# Reading a minibinder interface, mutation by mutation

The target is a metallo-beta-lactamase superfamily protein from Flavobacterium.

Target sequence: MKNQLPKAETYLVKDTGLVKVYTLVSPGPMFANATHIIELPNELILIDGQFFAQYGQEFRQFAENLQKPITRFYVTHDHPDLYLGTGDAFADVNVYALEEIIASLAKNGPKELNEKLSQIGDLIAEKLSLPTYMQNYLIRFFYLID

Starting minibinder: MTRREKIFKKLGKAMREFAEVYNEYQEVMKNFDPNSPDDKATAEYYKKRLAELEEEIKEYQKQL

Predicted complex (target, then binder):
Amino acid sequence: MKNQLPKAETYLVKDTGLVKVYTLVSPGPMFANATHIIELPNELILIDGQFFAQYGQEFRQFAENLQKPITRFYVTHDHPDLYLGTGDAFADVNVYALEEIIASLAKNGPKELNEKLSQIGDLIAEKLSLPTYMQNYLIRFFYLID
Amino acid sequence: MTRREKIFKKLGKAMREFAEVYNEYQEVMKNFDPNSPDDKATAEYYKKRLAELEEEIKEYQKQL
């Protein structure tokens, strides 16, 4: 039987009538990483990709259940707890970041993935979906999470 | 090996063990009989083991 981790928790954290914000949080023993979905009338904007493969997949599935197209996926930091969980769950999505984050992850992301695979094993994804699209304007999501 | 690499290896071991124990607990709960003292004792053993692993993981996280 395949080993699985406890499921992440999901929360509706903001609802203005036109915009909803959801947060998915991994369990405490799995870093309690928070990633977010901004639901607009006709599209979804996703923010960060989790650390463990399972939670990246659960985050993608949660987005799919909202039944709107994912038009943007932002990576807000170059810390591995925010991008290692992307795996190939977001291979079909354009992944965006600020220029300095794109550069940092291009340099260090594959090495970081290999290190965490060695250190942690099959709880870590075997692939990455790194940002390659530069943000076209200054949209800051820092007030949601770091 | 750096200090952080050593801590991450300990975290990885503890997290994999947590996953194994968690899955064993889920298997026990599939046919759980709430009127069975043996089943109740087994479930409490796994809950205690998971709590111990959570505490171990928390301690390593503090060292990062």
């Amino acid at each position: 039987m395949k080993n699985q981790l406890p499921k992440a928790e999901t929360y509706l954290v903001k609802d203005t009538g036109l915009v909803k914000v959801y947060t998915l949080v991994s369990p405490g023993p799995m870093f309690a990483n928070a990633t977010h979905i901004i639901e607009l009338p006709n599209e979804l904007i996703l923010i960060d990709g989790q650390f463990f493969a399972q939670y990246g997949q659960e985050f993608r599935q949660f987005a799919e259940n909202l039944q709107k197209p994912i038009t943007r996926f932002y990576v807000t930091h170059d810390h591995p707890d925010l991008y290692l969980g992307t795996g190939d769950a977001f291979a079909d999505v354009n992944v965006y970041a600020l220029e300095e984050i794109i550069a940092s992850l291009a340099k260090n992301g594959p090495k970081e993935l290999n290190e965490k695979l060695s250190q942690i094993g099959d709880l870590i994804a075997e692939k990455l979906s790194l940002p390659t699209y530069m943000q076209n304007y200054l949209i800051r999501f820092f007030y949601l999470i770091d | 090996m750096t200090r952080r690499e050593k801590i991450f290896k300990k975290l990885g071991k503890a997290m994999r063990e947590f996953a194994e124990v968690y899955n064993e607990y889920q298997e026990v709960m599939k046919n759980f009989d709430p009127n069975s003292p043996d089943d109740k004792a087994t479930a409490e053993y796994y809950k205690k083991r998971l709590a111990e692993l959570e505490e171990e993981i928390k301690e390593y996280q503090k060292q990062l």

All structures and changes in binding described here are computed predictions, not measurements.

## 1. What happens with glutamate 5 to arginine, methionine 15 to lysine and tyrosine 22 to threonine?

This variant ranks far worse than the starting design, our initial reference. It has no reliable pose, so only the old contacts can guide us.

All three positions lie on the binder's first helix. Glu5 sits near the target's Glu115, Met15 rests against its Met30, Phe31 and Phe52, and Tyr22 covers its Leu5 and Pro6. Putting a charge among greasy residues and removing a ring could both be costly, though the effects cannot be separated.

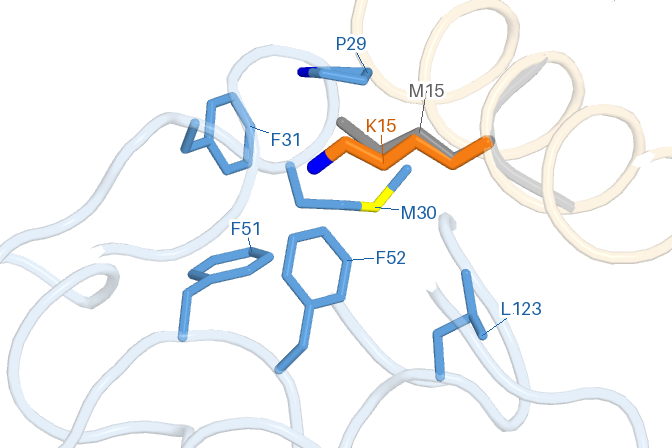
Methionine 15 to lysine, overlaid on the earlier pose near the target's Met30, Phe31 and Phe52, with the old side chain gray, the new one orange and target residues blue. These views use one predicted model apiece and draw its polar contacts as dashes; the text counts only contacts that most of the models share.

## 2. How does glutamine 61 to methionine fare?

The variant is expected to be a much weaker binder. On the binder's second helix, Gln61 lies against the target's Phe31, and methionine does the same. The contacts leave the drop unexplained, though the polar amide may offer something a greasy side chain cannot.

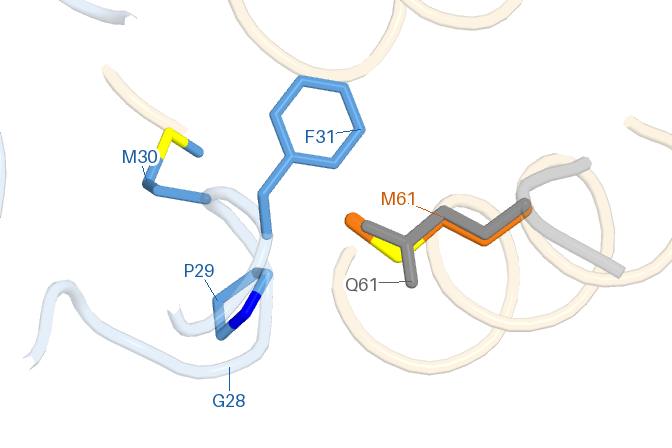
Glutamine 61 to methionine, beside the target's Pro29 and Phe31.

## 3. What about lysine 9 to histidine, tyrosine 22 to serine and isoleucine 57 to tryptophan?

Together they rank far worse, and the binder cannot be placed with confidence. In the reference, Lys9 leans on the target's Gln119, and Ile57, on the second helix, meets its Pro29. Tryptophan may be too bulky there, while serine gives up the ring that covers the target's Leu5 and Pro6. Either could contribute.

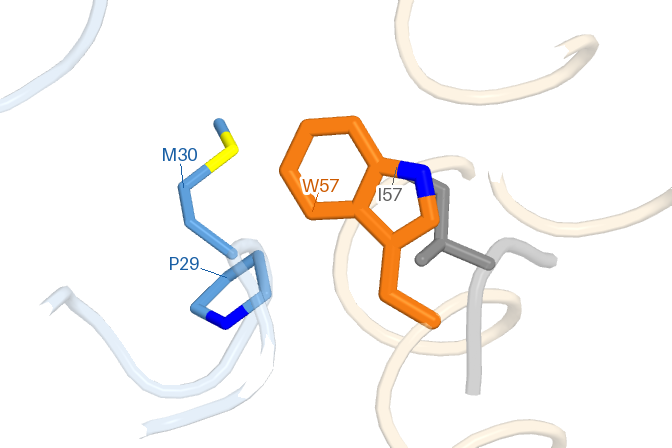
Isoleucine 57 to tryptophan, near the target's Pro29 and Met30.

## 4. What follows from glycine 12 to asparagine, glutamate 20 to glutamine and isoleucine 57 to leucine?

Predicted binding is far weaker, with no dependable pose. On the reference's first helix, Gly12 just grazes the target's Gln119 and Ile120, and Glu20 brushes its Asn3. Glycine may leave room for the target's helix that asparagine would fill. Leucine also changes the shape presented to the target's Pro29, so the cause stays open.

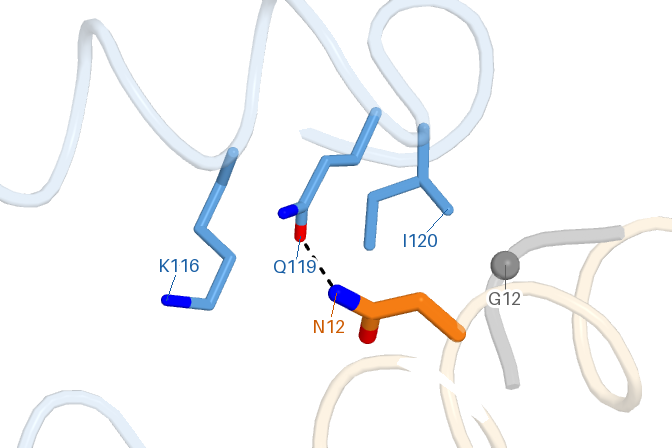
Glycine 12 to asparagine, facing the target's Lys116, Gln119 and Ile120.

## 5. What does lysine 58 to tyrosine do?

It ranks better, and this variant becomes the reference. Lys58, on the second helix, has no lasting contact with the target, whereas tyrosine settles against the target's loop at Gly28 and Pro29. An aromatic face suits both a proline ring and the exposed backbone of glycine, which probably explains the gain.

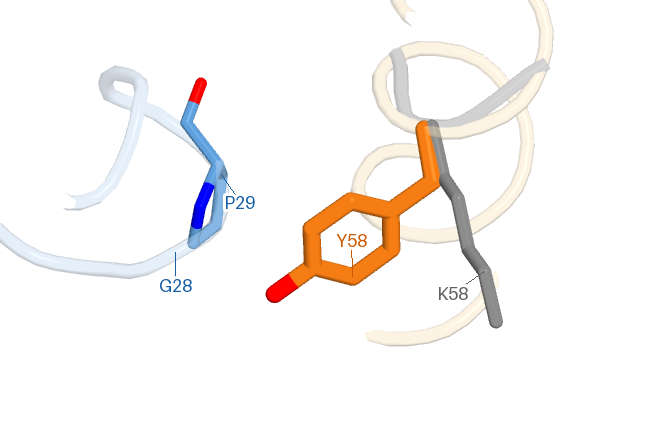
Lysine 58 to tyrosine, alongside the target's Gly28 and Pro29.

## 6. How do glutamate 5 to lysine, phenylalanine 8 to lysine and alanine 19 to glycine combine?

The result ranks far below the Tyr58 reference, and its pose is uncertain. Phe8 normally lies along the target's Lys116 and Gln119, so lysine here would trade a nonpolar ring for a positive charge near another. Ala19 only skims the target's Asn3, Gln4 and Leu5, but glycine could loosen the first helix. The charge reversal near the target's Glu115 may add to the cost.

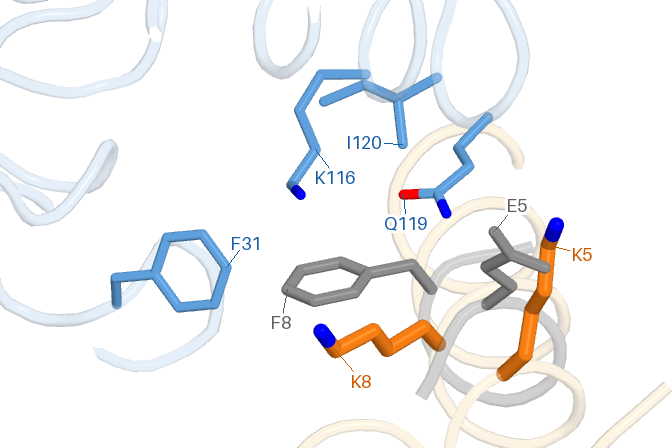
Phenylalanine 8 to lysine and glutamate 5 to lysine, with the target's Phe31, Lys116, Gln119 and Ile120.

## 7. Does asparagine 23 to serine make a difference?

The ranking hardly moves, and the reference stays. Like asparagine, serine at this first-helix position touches the target's Asn3 and hydrogen bonds to the backbone of its Gln4. The binder's Ala19 also settles onto the target's Leu5. A smaller polar side chain seems able to do the same job.

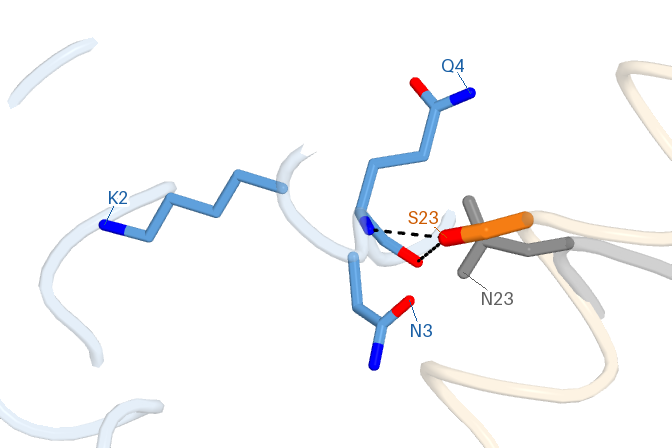
Asparagine 23 to serine, next to the target's Asn3 and Gln4.

## 8. What does glutamate 5 to lysine do alone?

This variant is expected to be a weaker binder. The mutation replaces a like-charge pairing with a salt bridge to the target's Glu115, which looks attractive. However, the binder's Lys9 loses its contact with the target's Gln119. The bridge may not repay that loss, since charge pairs exposed to water often contribute little.

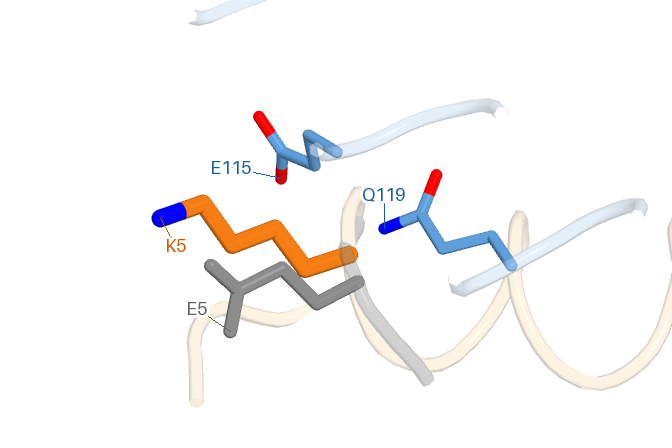
Glutamate 5 to lysine, near the target's Glu115 and Gln119.

## 9. Where do glutamate 5 to aspartate, methionine 15 to tryptophan and lysine 47 to glutamate lead?

The variant ranks far better and takes over as the reference, carrying all three mutations forward with Tyr58.

Trp15 keeps methionine's contacts with the target's Met30, Phe31 and Phe52, extends to Phe51 and Ile120, and hydrogen bonds to the backbone of Pro29. Its broad ring suits this hydrophobic patch, and its ring NH can donate to a backbone carbonyl. Asp5 remains near the target's Glu115 but gains a hydrogen bond to Gln119. Position 47, on the second helix, has no steady contact before or after.

Meanwhile, the binder's Leu11 and Phe18 let go of the target's Phe31 and Met30, respectively. Tryptophan is the most plausible source of the gain, but no variant isolates it.

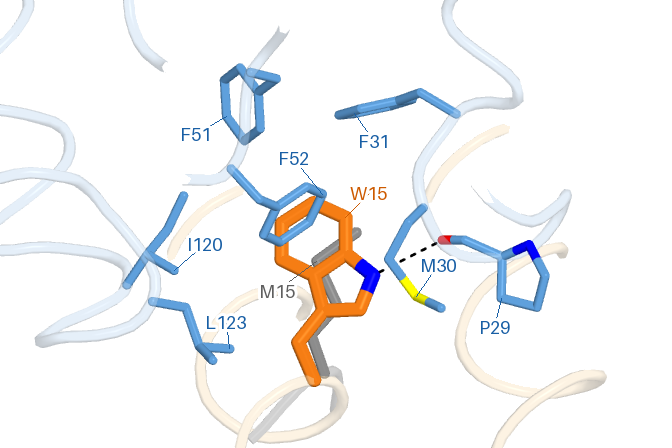
Methionine 15 to tryptophan, among the target's Pro29, Met30, Phe31, Phe51, Phe52 and Ile120.

## 10. How does phenylalanine 8 to methionine compare?

It ranks about level with the Trp15 reference and is not adopted. Both side chains lie against the target's Lys116 and Gln119, but methionine exchanges contact with Phe31 for contact with Ile120. Nonpolar bulk appears to matter more here than an aromatic ring.

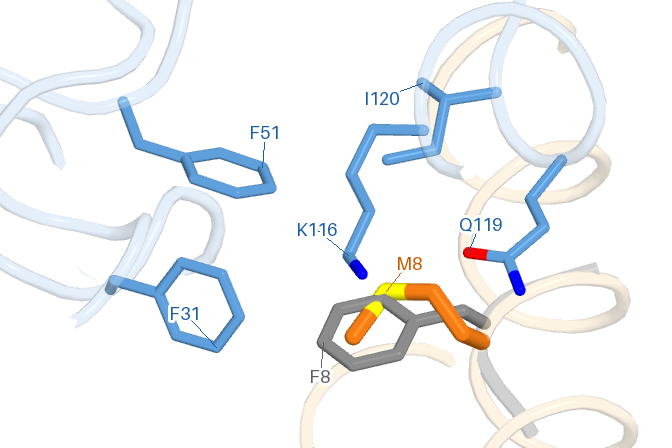
Phenylalanine 8 to methionine, with the target's Phe31, Lys116, Gln119 and Ile120.

## 11. What comes of lysine 9 to asparagine?

Predicted binding is essentially unchanged, so Lys9 stays. The shorter asparagine scarcely reaches the target's Gln119, while the binder's Arg16 gains a hydrogen bond to that residue's backbone. The changes may offset each other, or Lys9 may contribute little in this reference.

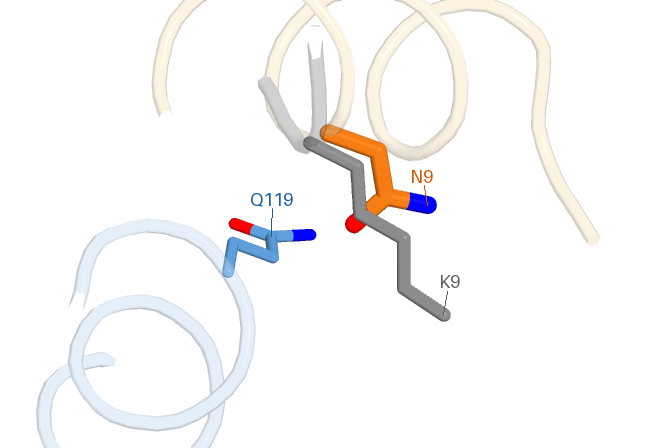
Lysine 9 to asparagine, beside the target's Gln119.

## 12. What about aspartate 5 to leucine, arginine 16 to isoleucine and glutamine 61 to glutamate?

This combination ranks far worse and yields no trustworthy pose. In the reference, Asp5 hydrogen bonds to the target's Gln119, Arg16 on the first helix to the backbone of Ile120, and Gln61 to the backbone of Pro29. Leucine and isoleucine side chains cannot make such bonds, and charged glutamate cannot donate one to a carbonyl. Any of these losses could matter.

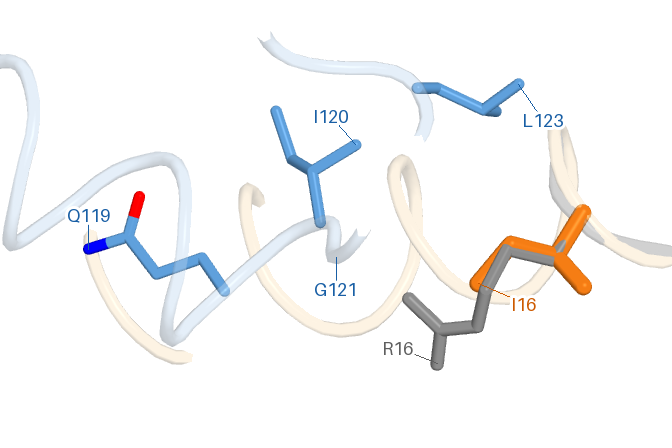
Arginine 16 to isoleucine, overlaid on the earlier pose near the target's Gln119, Ile120 and Leu123.

## 13. How do lysine 9 to arginine, arginine 16 to glutamate and leucine 64 to methionine fare?

A much weaker binder is expected. Arg9 drops the contact with the target's Gln119, and Met64, at the binder's tail, drops leucine's contact with Phe31. Glu16 loses the hydrogen bond to the target's Ile120 backbone and only brushes Leu123. The binder's Asp5 no longer sits near the target's Glu115, but any relief is apparently outweighed. The reversed charge at position 16 is a plausible cause, though it is not tested alone.

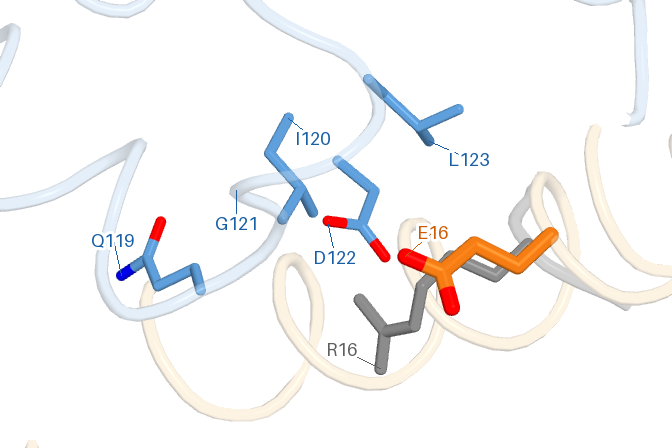
Arginine 16 to glutamate, by the target's Ile120, Gly121, Asp122 and Leu123.

## 14. Does phenylalanine 18 to tyrosine change anything?

The two rank about the same, and the reference keeps Phe18. Either ring rests on the target's Pro6 from the first helix. The added hydroxyl finds no hydrogen-bond partner on the target, so the ring probably does the work.

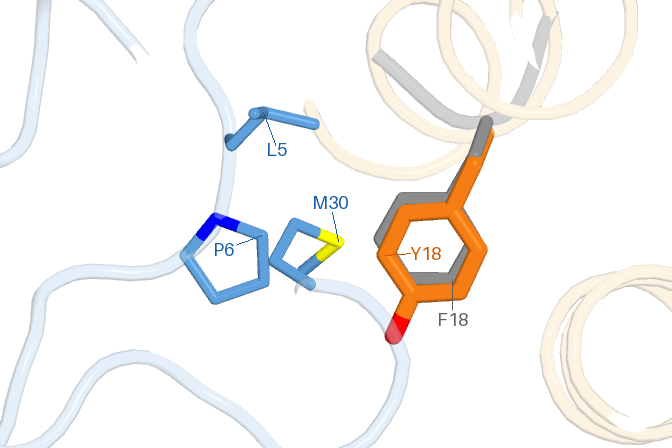
Phenylalanine 18 to tyrosine, near the target's Leu5, Pro6 and Met30.

## 15. What is the effect of asparagine 23 to threonine?

No real change in binding is predicted, and Asn23 remains. In this reference, asparagine simply lies against the target's Gln4. Threonine touches Asn3 and hydrogen bonds to the Gln4 backbone, much as serine does. That bond may add little at a site where water can compete.

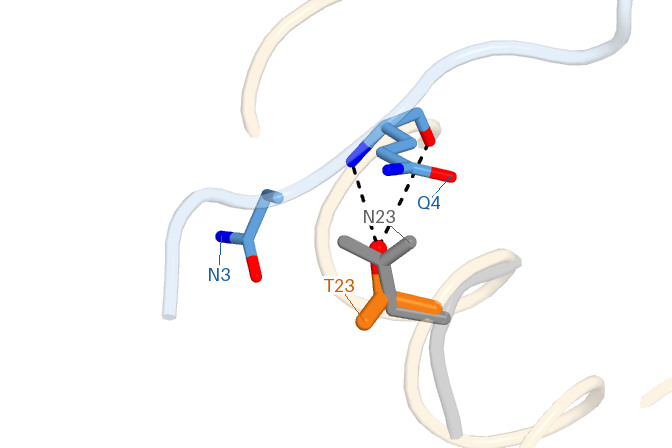
Asparagine 23 to threonine, beside the target's Asn3 and Gln4.

## 16. How do phenylalanine 8 to methionine, arginine 16 to lysine and asparagine 23 to threonine work together?

They rank on a par with the reference, which stands. Met8 retains only the target's Lys116, Lys16 rests on Ile120 without arginine's hydrogen bond, and Thr23 again touches Asn3 and bonds to the Gln4 backbone.

Elsewhere, the binder's Tyr22 gains contact with the target's Gln4, Asp5 and Lys9 release its Gln119, and Trp15 leaves its Met30. The even result suggests that Arg16's hydrogen bond is dispensable when a long, positive side chain remains.

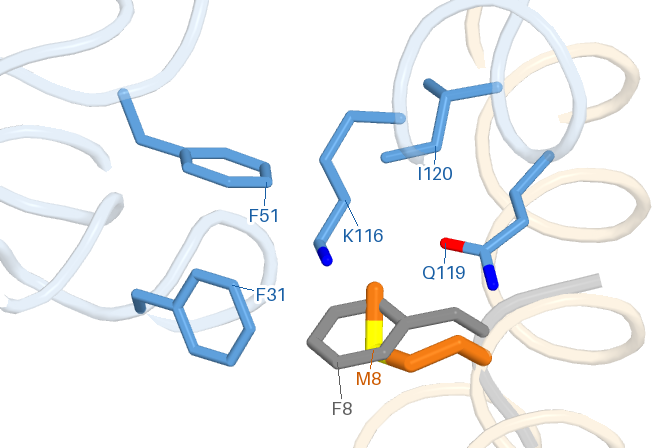
Phenylalanine 8 to methionine, shown with the target's Phe31, Lys116, Gln119 and Ile120.

## What this target wants from a binder

The best design is variant 9, which carries Asp5, Trp15, Glu47 and Tyr58. It ranks far better than the start and has a confidently predicted interface.

Final minibinder: MTRRDKIFKKLGKAWREFAEVYNEYQEVMKNFDPNSPDDKATAEYYEKRLAELEEEIYEYQKQL

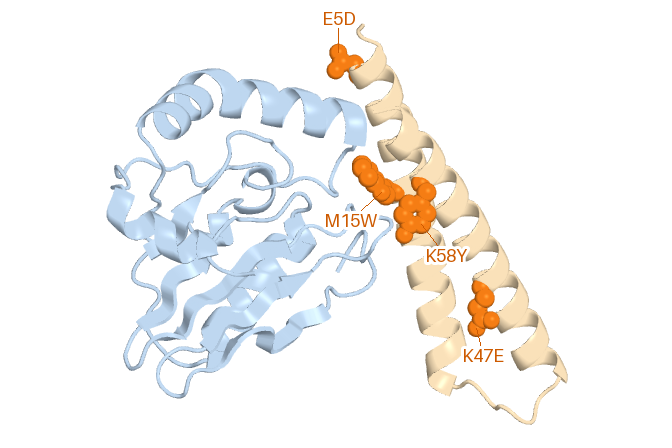
The whole final complex, with the target pale blue, the binder pale orange and the side chains that differ from the start as orange spheres.

The predictions favor a binder that surrounds the target's loop from Gly28 to Phe31. Tryptophan at binder position 15 spans the hydrophobic patch of Met30, Phe31, Phe51, Phe52 and Ile120. Tyr58, the only gain traced to a single mutation, covers the target's Gly28 and Pro29. The binder's Glu54, Ile57, Gln61 and Leu64 complete the grip on this loop.

Facing the target's helix, the favored choices are aspartate at binder position 5, phenylalanine or methionine at 8, and arginine or probably lysine at 16. Toward the target's N-terminus, they are aromatic rings at 18 and 22 and a small polar residue at 23.

The clearest mutations to avoid are methionine at 61 and lysine at 5, despite its salt bridge. Lysine at 8 or 15, a side chain at 12, isoleucine or glutamate at 16, a small residue at 22 and replacements for Ile57 are also suspect, though each ranks poorly only in combination with other mutations.